# Designing a minibinder against a bacterial cupin protein

The target, a bacterial cupin domain-containing protein: MGRDPESGVEASGSTPESRPTRETRMNERTDDTSERLRPPPAERFSGDIHDFDLSATLSELRREDHPAKDGHRQITIFRRAPVTHILFAFDPEGRLAEHSTAGLVTIHVLEGRLQVQADAVEHDLPAGRMLILSPGVPHDVRAVETSAMLLTVHLQDDDATT

The starting design, a 92-residue minibinder: SLKKFIEKVIELAEEATKKLKKKASKKDQELLEKFLKNTKDKVKKAKSLQEVKNKVEDFLEDIERKVSLSMSDIFAMSKFIVKIDKEYKKNQ

Here is the predicted structure of the unmutated complex.
Amino acid sequence: MGRDPESGVEASGSTPESRPTRETRMNERTDDTSERLRPPPAERFSGDIHDFDLSATLSELRREDHPAKDGHRQITIFRRAPVTHILFAFDPEGRLAEHSTAGLVTIHVLEGRLQVQADAVEHDLPAGRMLILSPGVPHDVRAVETSAMLLTVHLQDDDATT
Amino acid sequence: SLKKFIEKVIELAEEATKKLKKKASKKDQELLEKFLKNTKDKVKKAKSLQEVKNKVEDFLEDIERKVSLSMSDIFAMSKFIVKIDKEYKKNQ
Repeated sequence: MGRDPESGVEASGSTPESRPTRETRMNERTDDTSERLRPPPAERFSGDIHDFDLSATLSELRREDHPAKDGHRQITIFRRAPVTHILFAFDPEGRLAEHSTAGLVTIHVLEGRLQVQADAVEHDLPAGRMLILSPGVPHDVRAVETSAMLLTVHLQDDDATT
Repeated sequence: SLKKFIEKVIELAEEATKKLKKKASKKDQELLEKFLKNTKDKVKKAKSLQEVKNKVEDFLEDIERKVSLSMSDIFAMSKFIVKIDKEYKKNQ
């Protein structure tokens, strides 16, 4: 086992590679490695205690090899009904559009600056700010610059039924 | 029972996919149908209630990574998983 298992494809220390690389770029392989280190959602959500390194998670999300859609990408870091926590990474001018809402929404700006239009009023949120929206408040999120937020959705009783 | 749970999960996944497709681009509609078909095949072969739930979470992550989502879509996905959780508890 003389090969260096820290080739970055796994945390375990060995990678059985049977093929050189397809198009072999350091950045592309690093992105594949990061994506392969993302455990299945059910494994990430199980258990009673969860300690998240949001900065590390955000860095990994930004390195995924999928393009951002509408200037954002996201990962659900934790879900246990009726609660969902989603980490968003935004490019400048990225948008997350909404026309209606069914639950209580918490927006916690971790990095950069978001403008959130809620109920026809614009809220300017630099990093460190939190906005909480009651169910039924329409909102639309736009990143002024490279930004990140932790979004929490808490569904209401009747919305959780049938 | 596992069979009843699988049948309900497929029904709920079809309903959720239909809602997500309403505002989706043609490209994203095709992705959503592909993910739905793959998930239905996997849940039909599942051997436990927990395995079915795990395949549902994989379905949602595929959508989250590849499909353009609005807040409305995120709520639809959240409602879907809440319904799945309720059905899981009924069939334990």

The binder's third helix lies against a charged part of the target that includes Arg38, Arg44 and Arg79. Its fourth helix covers a largely nonpolar surface that includes the target's Ile86, Phe88, Leu96, Leu151 and Leu155.

All structures and binding outcomes here come from computational prediction, not from experiment. Each trial mutates the best binder so far, called the reference, and is compared with it.

## Trial 1: L69T + V82L

With L69T + V82L, predicted affinity rises. In the loop between the binder's third and fourth helices, Leu69 only grazes the target, whereas Thr69 hydrogen-bonds to the target's Gln74. In the fourth helix, Leu82 keeps valine's contacts with the target's Ala81 and Leu155 but loses Pro82. Either mutation could be responsible, and both enter the reference.

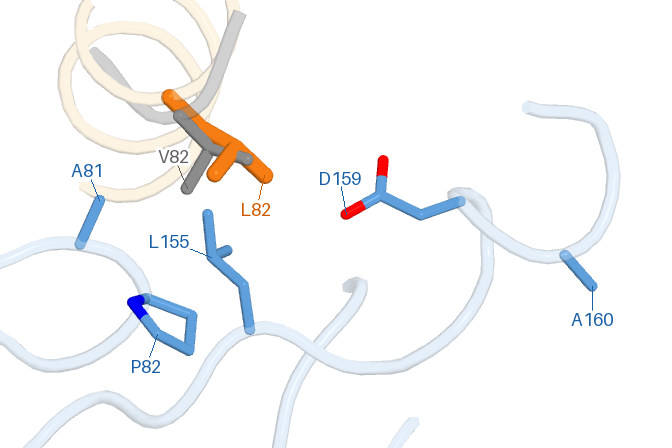
V82L near the target's Ala81, Pro82 and Leu155, with the old side chain gray, the new one orange and target residues blue. Each close-up shows one of several predicted models, with close polar atoms joined by dashes; the text goes by what most predictions agree on, which may be fewer bonds.

## Trial 2: E61P + R65Y

E61P + R65Y, both in the third helix, gives a far poorer predicted binder. Pro61 still touches the target's Pro41 but forfeits glutamate's salt bridges to Arg38 and Arg44. At binder position 65, tyrosine meets the target's Leu37 and His66 instead of Arg38. The lost charge pairs and proline's tendency to disrupt helices are plausible causes, though tyrosine may contribute. Neither mutation is kept.

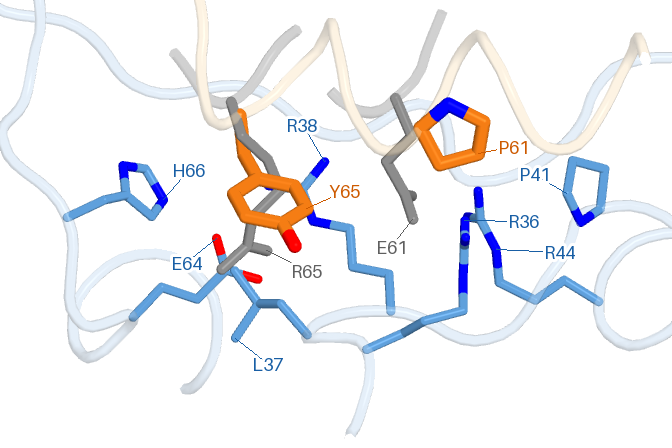
E61P + R65Y with the target's Leu37, Arg38, Pro41, Arg44 and His66.

## Trial 3: F35E

F35E is expected to enhance affinity. Neither side chain at this second-helix position makes a lasting contact with the target, so the effect appears indirect. Elsewhere, the binder's Glu61 and Asp62 gain salt bridges to the target's Arg36, and its Arg65 leaves the like-charged Arg38 for His66, although its Glu64 loses a salt bridge to Arg38. Extra negative charge may suit this arginine-rich region. Glu35 joins the reference.

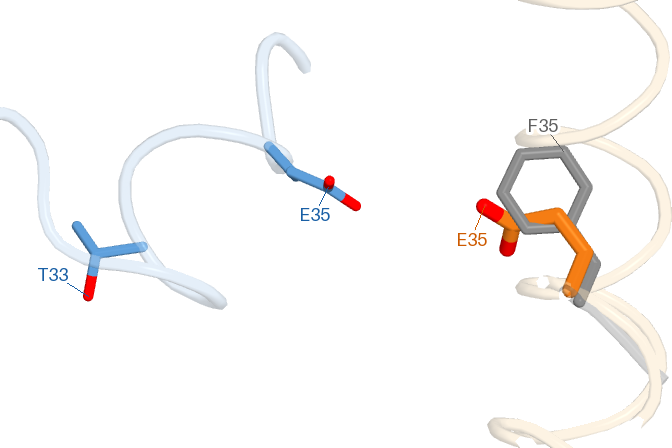
F35E in the binder, shown with the target's Thr33 and Glu35.

## Trial 4: I74L

I74L leaves predicted affinity about the same. In the fourth helix, Ile74 rests against the target's Ile86, Phe88 and Leu96, while leucine retains only Ile86. A nonpolar side chain of equal size apparently serves despite its different branching. The reference keeps Ile74.

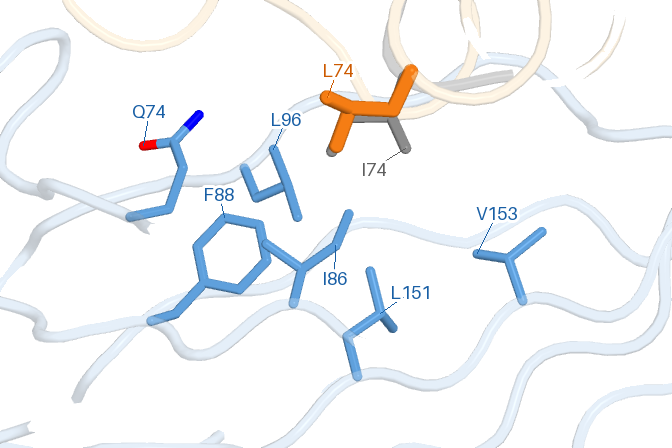
I74L beside the target's Ile86, Phe88 and Leu96.

## Trial 5: S72P + L82P

The S72P + L82P variant is expected to be a much weaker binder. Pro72 sits closer to the target's His99 than serine does, but Pro82 loses leucine's contact with Leu155 and scarcely reaches Ala81. The binder shifts position, and its Thr69 loses the hydrogen bond to the target's Gln74. Proline lacks a backbone NH and may distort the fourth helix, though the two effects cannot be separated. Both mutations are dropped.

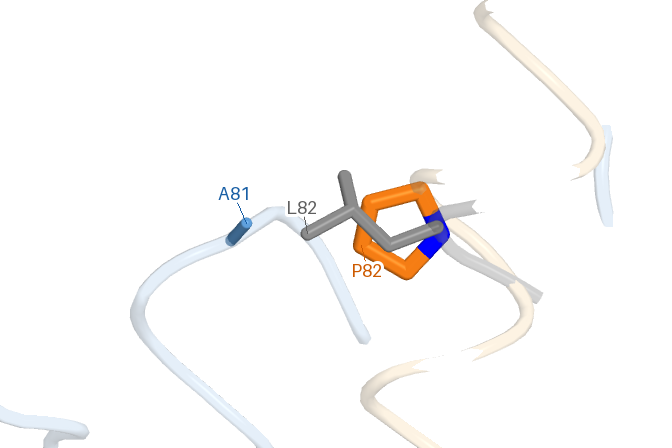
L82P near the target's Ala81, with the old binder superimposed on the new pose.

## Trial 6: E57L

Predicted affinity holds steady with E57L. In the third helix, leucine preserves glutamate's contacts with the target's Pro41 and Phe45 and adds Ala42, but gives up the salt bridge to Arg79. Nonpolar contact may offset the lost charge pair. Glu57 stays.

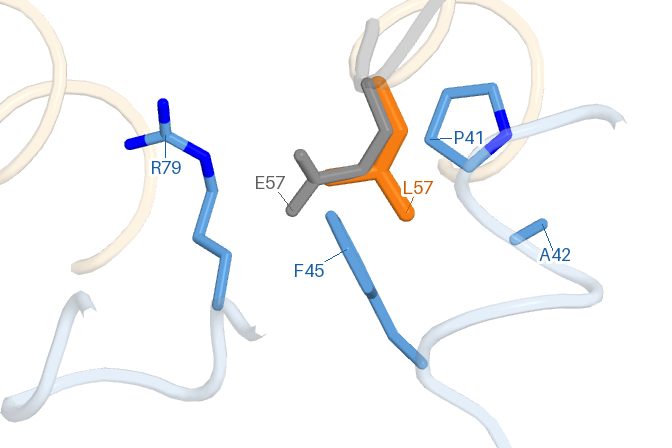
E57L among the target's Pro41, Ala42, Phe45 and Arg79.

## Trial 7: E64S + R65H

E64S + R65H yields a comparable predicted binder. The short Ser64 loses glutamate's hydrogen bond to the target's Thr76 and salt bridge to Arg79. His65 keeps arginine's contact with the target's Leu37, but neither the one with His66 nor the hydrogen bond to the Glu35 backbone. A new salt bridge from the binder's Asp58 to the target's Arg36 may compensate. The reference is unchanged.

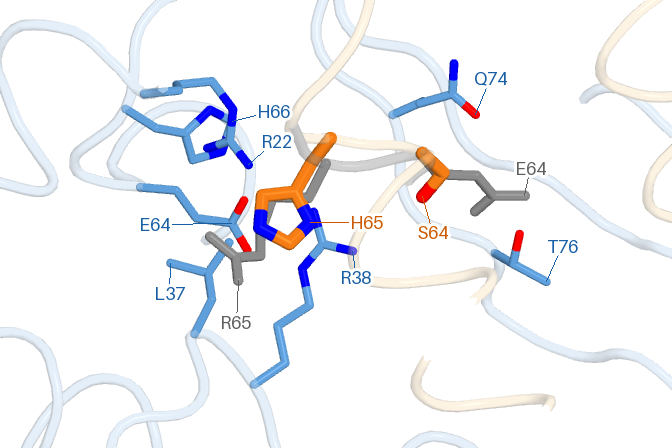
E64S + R65H with the target's Leu37, His66, Gln74 and Thr76.

## Trial 8: M71F

M71F makes little difference to predicted affinity. Early in the fourth helix, Met71 nestles against the target's Leu96, His139 and Leu151. Phenylalanine keeps these and reaches Val141, but the backbone hydrogen bond to the target's Ala97 is lost. The pocket seems to accept a ring without rewarding it, and Met71 remains.

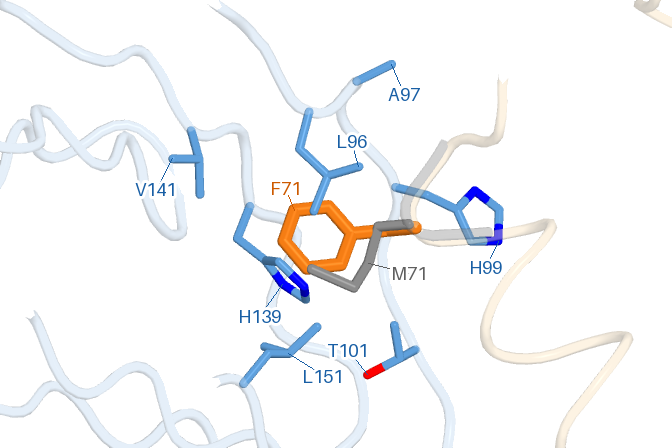
M71F among the target's Leu96, Ala97, His139, Val141 and Leu151.

## Trial 9: K79M

With K79M, predicted affinity is essentially unchanged. Lys79, in the fourth helix, only brushes the target's Leu155, and the nonpolar methionine settles against it. The closer contact apparently adds little, so the mutation is not adopted.

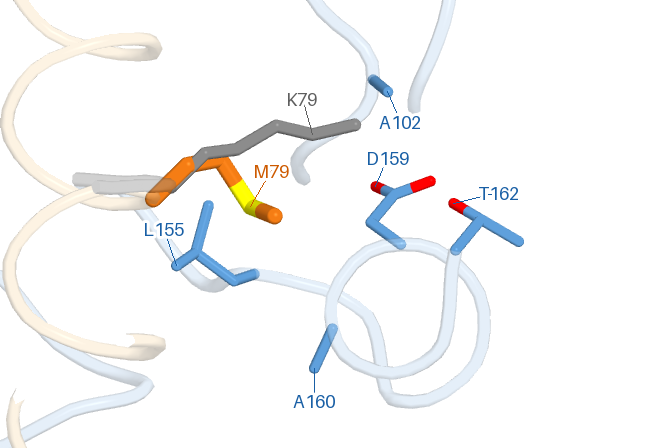
K79M near the target's Leu155 and Asp159.

## Trial 10: S78D

S78D is expected to bind about as well as the reference. Like serine, Asp78 touches the target's Leu155, and it adds a salt bridge to Arg79 and a hydrogen bond to Thr84. The cost of stripping water from a carboxylate may cancel these gains. Ser78 is retained.

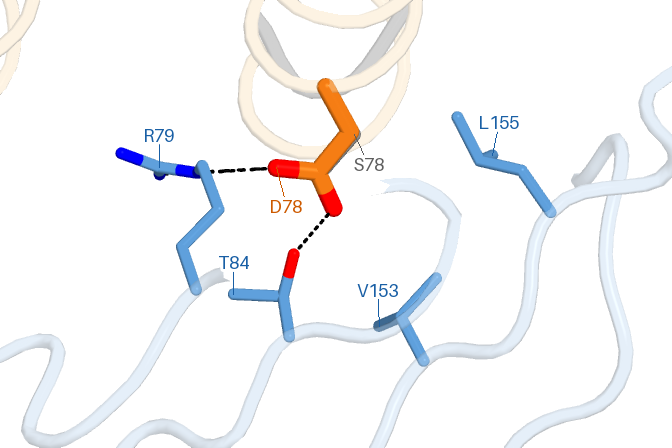
S78D with the target's Arg79, Thr84 and Leu155.

## Trial 11: E61T + K79R

Predicted affinity falls sharply with E61T + K79R. The short, neutral Thr61 loses glutamate's salt bridges to the target's Arg36, Arg38 and Arg44. Arg79 in the binder gains contact with the target's Leu155 and a salt bridge to Asp159. As in trial 2, removing Glu61 is the likelier cause, although neither trial isolates it. The pair is discarded.

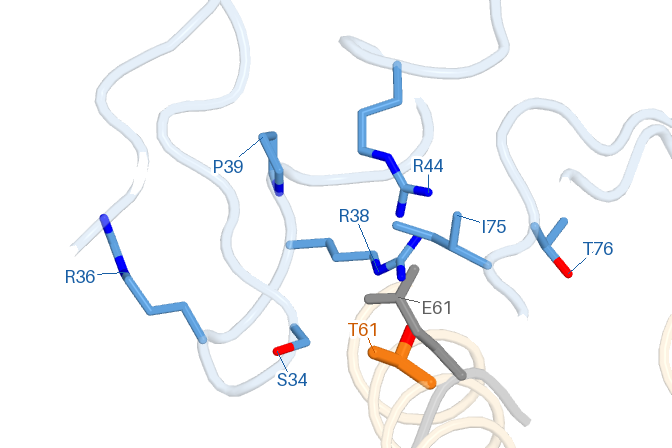
E61T beside the target's Arg36, Arg38 and Arg44.

## Trial 12: L60D + I74W

L60D + I74W is expected to reduce affinity greatly. In the reference, Leu60 of the third helix lightly touches the target's Arg79, and Ile74 lies against the target's Ile86, Phe88 and Leu96. The variant cannot be placed reliably, so its contacts offer no explanation. Tryptophan may be too bulky, or aspartate may destabilize the binder's fold. Neither is carried forward.

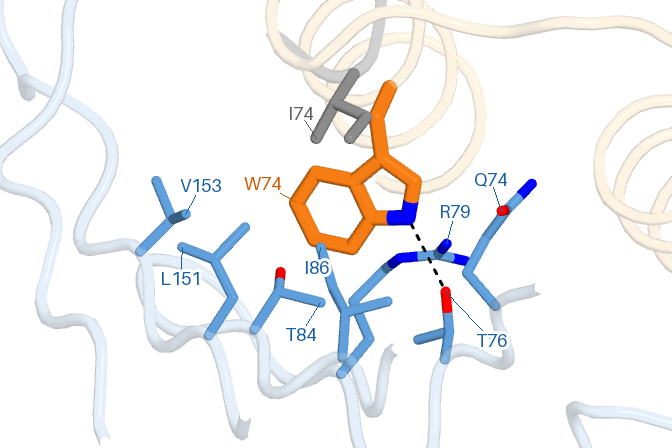
I74W with the target's Gln74, Thr76, Ile86 and Leu151.

## Trial 13: R65I

R65I produces a better predicted binder. Arg65 touches the target's Leu37 and His66 and hydrogen-bonds to the backbone of its Glu35, while Ile65 lies against Arg38 and His66. The binder's Asp58 also gains a salt bridge to the target's Arg36. A compact nonpolar side chain can plausibly rest on the target's Arg38 without charge repulsion. Histidine and tyrosine, tried only in pairs, do not make that contact. Ile65 enters the reference.

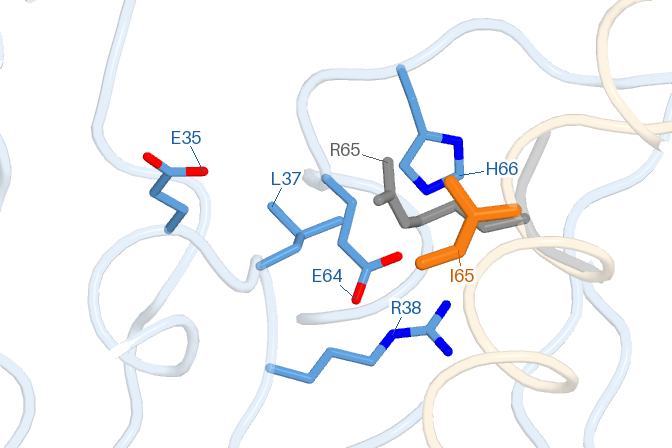
R65I near the target's Glu35, Leu37, Arg38 and His66.

## Trial 14: M71F

On the updated reference, M71F again leaves predicted affinity level. Phenylalanine trades methionine's contact with the target's Val105 for Val141, and this time the backbone hydrogen bond to Ala97 survives. Either side chain seems to fill the pocket adequately, and Met71 stays.

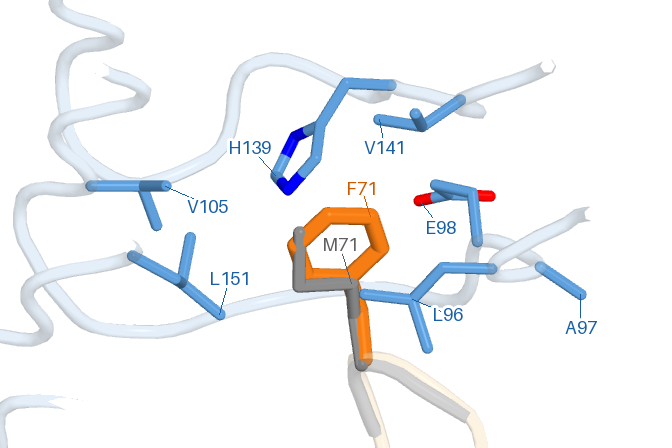
M71F among the target's Leu96, Ala97, Val105, His139 and Val141.

## Trial 15: K79I

K79I is expected to have little effect on affinity. Lys79 now touches the target's Leu155 and Asp159, and isoleucine keeps only Leu155, while the binder's Lys83 and Lys86 pick up contacts nearby. As with methionine, the positive charge appears dispensable. The reference keeps lysine.

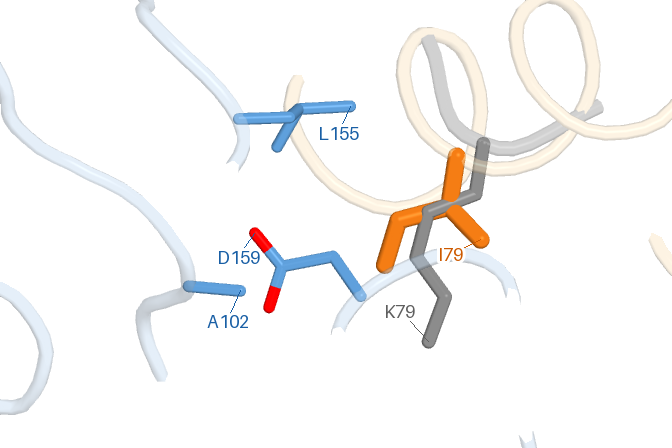
K79I beside the target's Leu155 and Asp159.

## Trial 16: S68N

The S68N variant is a similar predicted binder. In the loop, Ser68 skims the target's Lys69 and Asp70. Asparagine makes fuller contact with Lys69, but the binder's Thr69 loses its hydrogen bond to the target's Gln74. These changes may balance, and Ser68 remains.

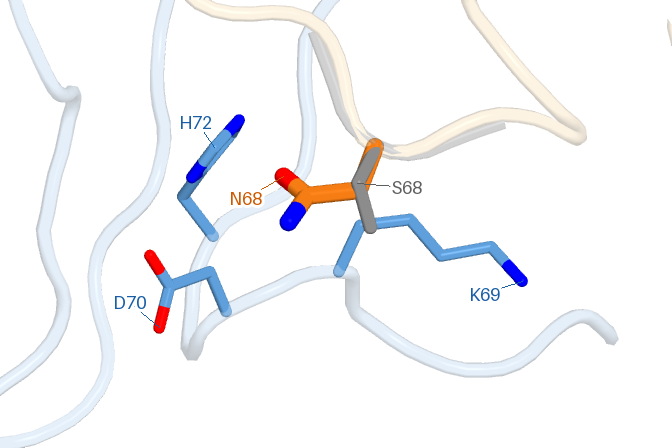
S68N near the target's Lys69, Asp70 and His72.

## Trial 17: L82F

Predicted affinity barely moves with L82F. Leucine and phenylalanine both contact the target's Ala81, Leu155 and Ala160, so the larger ring finds no new partner. Leu82 is kept.

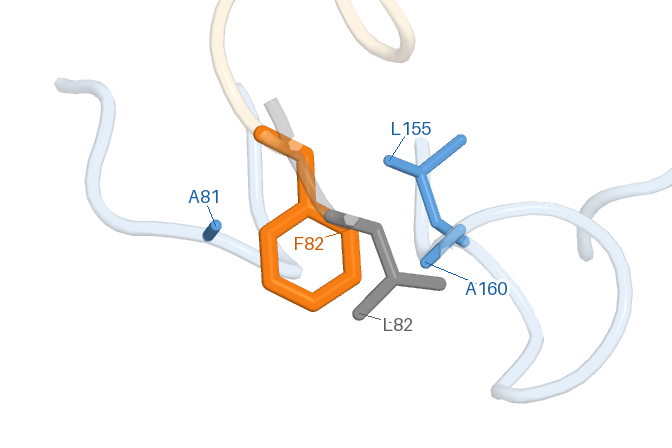
L82F against the target's Ala81, Leu155 and Ala160.

## The final design

The best design carries F35E + R65I + L69T + V82L. It has a confidently modelled interface and is expected to be a far stronger binder than the starting design.

Its sequence: SLKKFIEKVIELAEEATKKLKKKASKKDQELLEKELKNTKDKVKKAKSLQEVKNKVEDFLEDIEIKVSTSMSDIFAMSKFILKIDKEYKKNQ

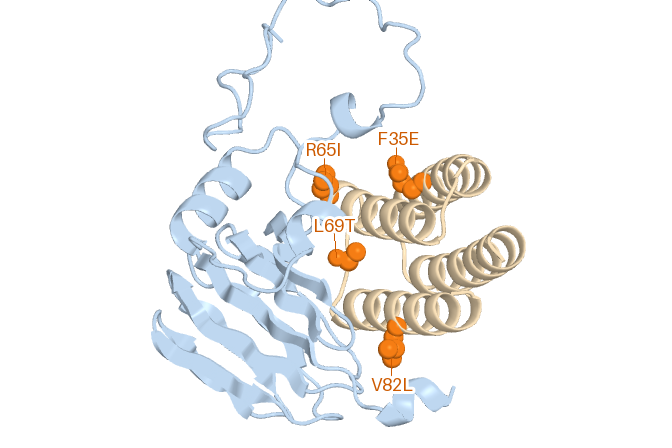
The final complex, with the target pale blue, the binder pale orange and side chains that differ from the start as orange spheres.

## What this target wants from a binder

The predictions favor acidic side chains facing the target's Arg36, Arg38 and Arg44. The binder's Glu61 appears central, supported by Asp58 and Asp62. Beside them, position 65 does better with isoleucine than arginine, and position 35, outside the interface, with glutamate than phenylalanine. Thr69 supplies a hydrogen bond to the target's Gln74, though its predicted benefit cannot be separated from that of Leu82.

Along the fourth helix, the modelled interface rests on nonpolar side chains: methionine or phenylalanine at 71, isoleucine or leucine at 74, phenylalanine at 75 (never varied), and leucine or phenylalanine at 82. Positions 57, 68, 78 and 79 tolerate the single mutations tried, but added contacts there bring no predicted gain.

The predictions argue against replacing Glu61, putting prolines into the binding helices, or combining Asp60 with Trp74, though each of these warnings comes from paired mutations.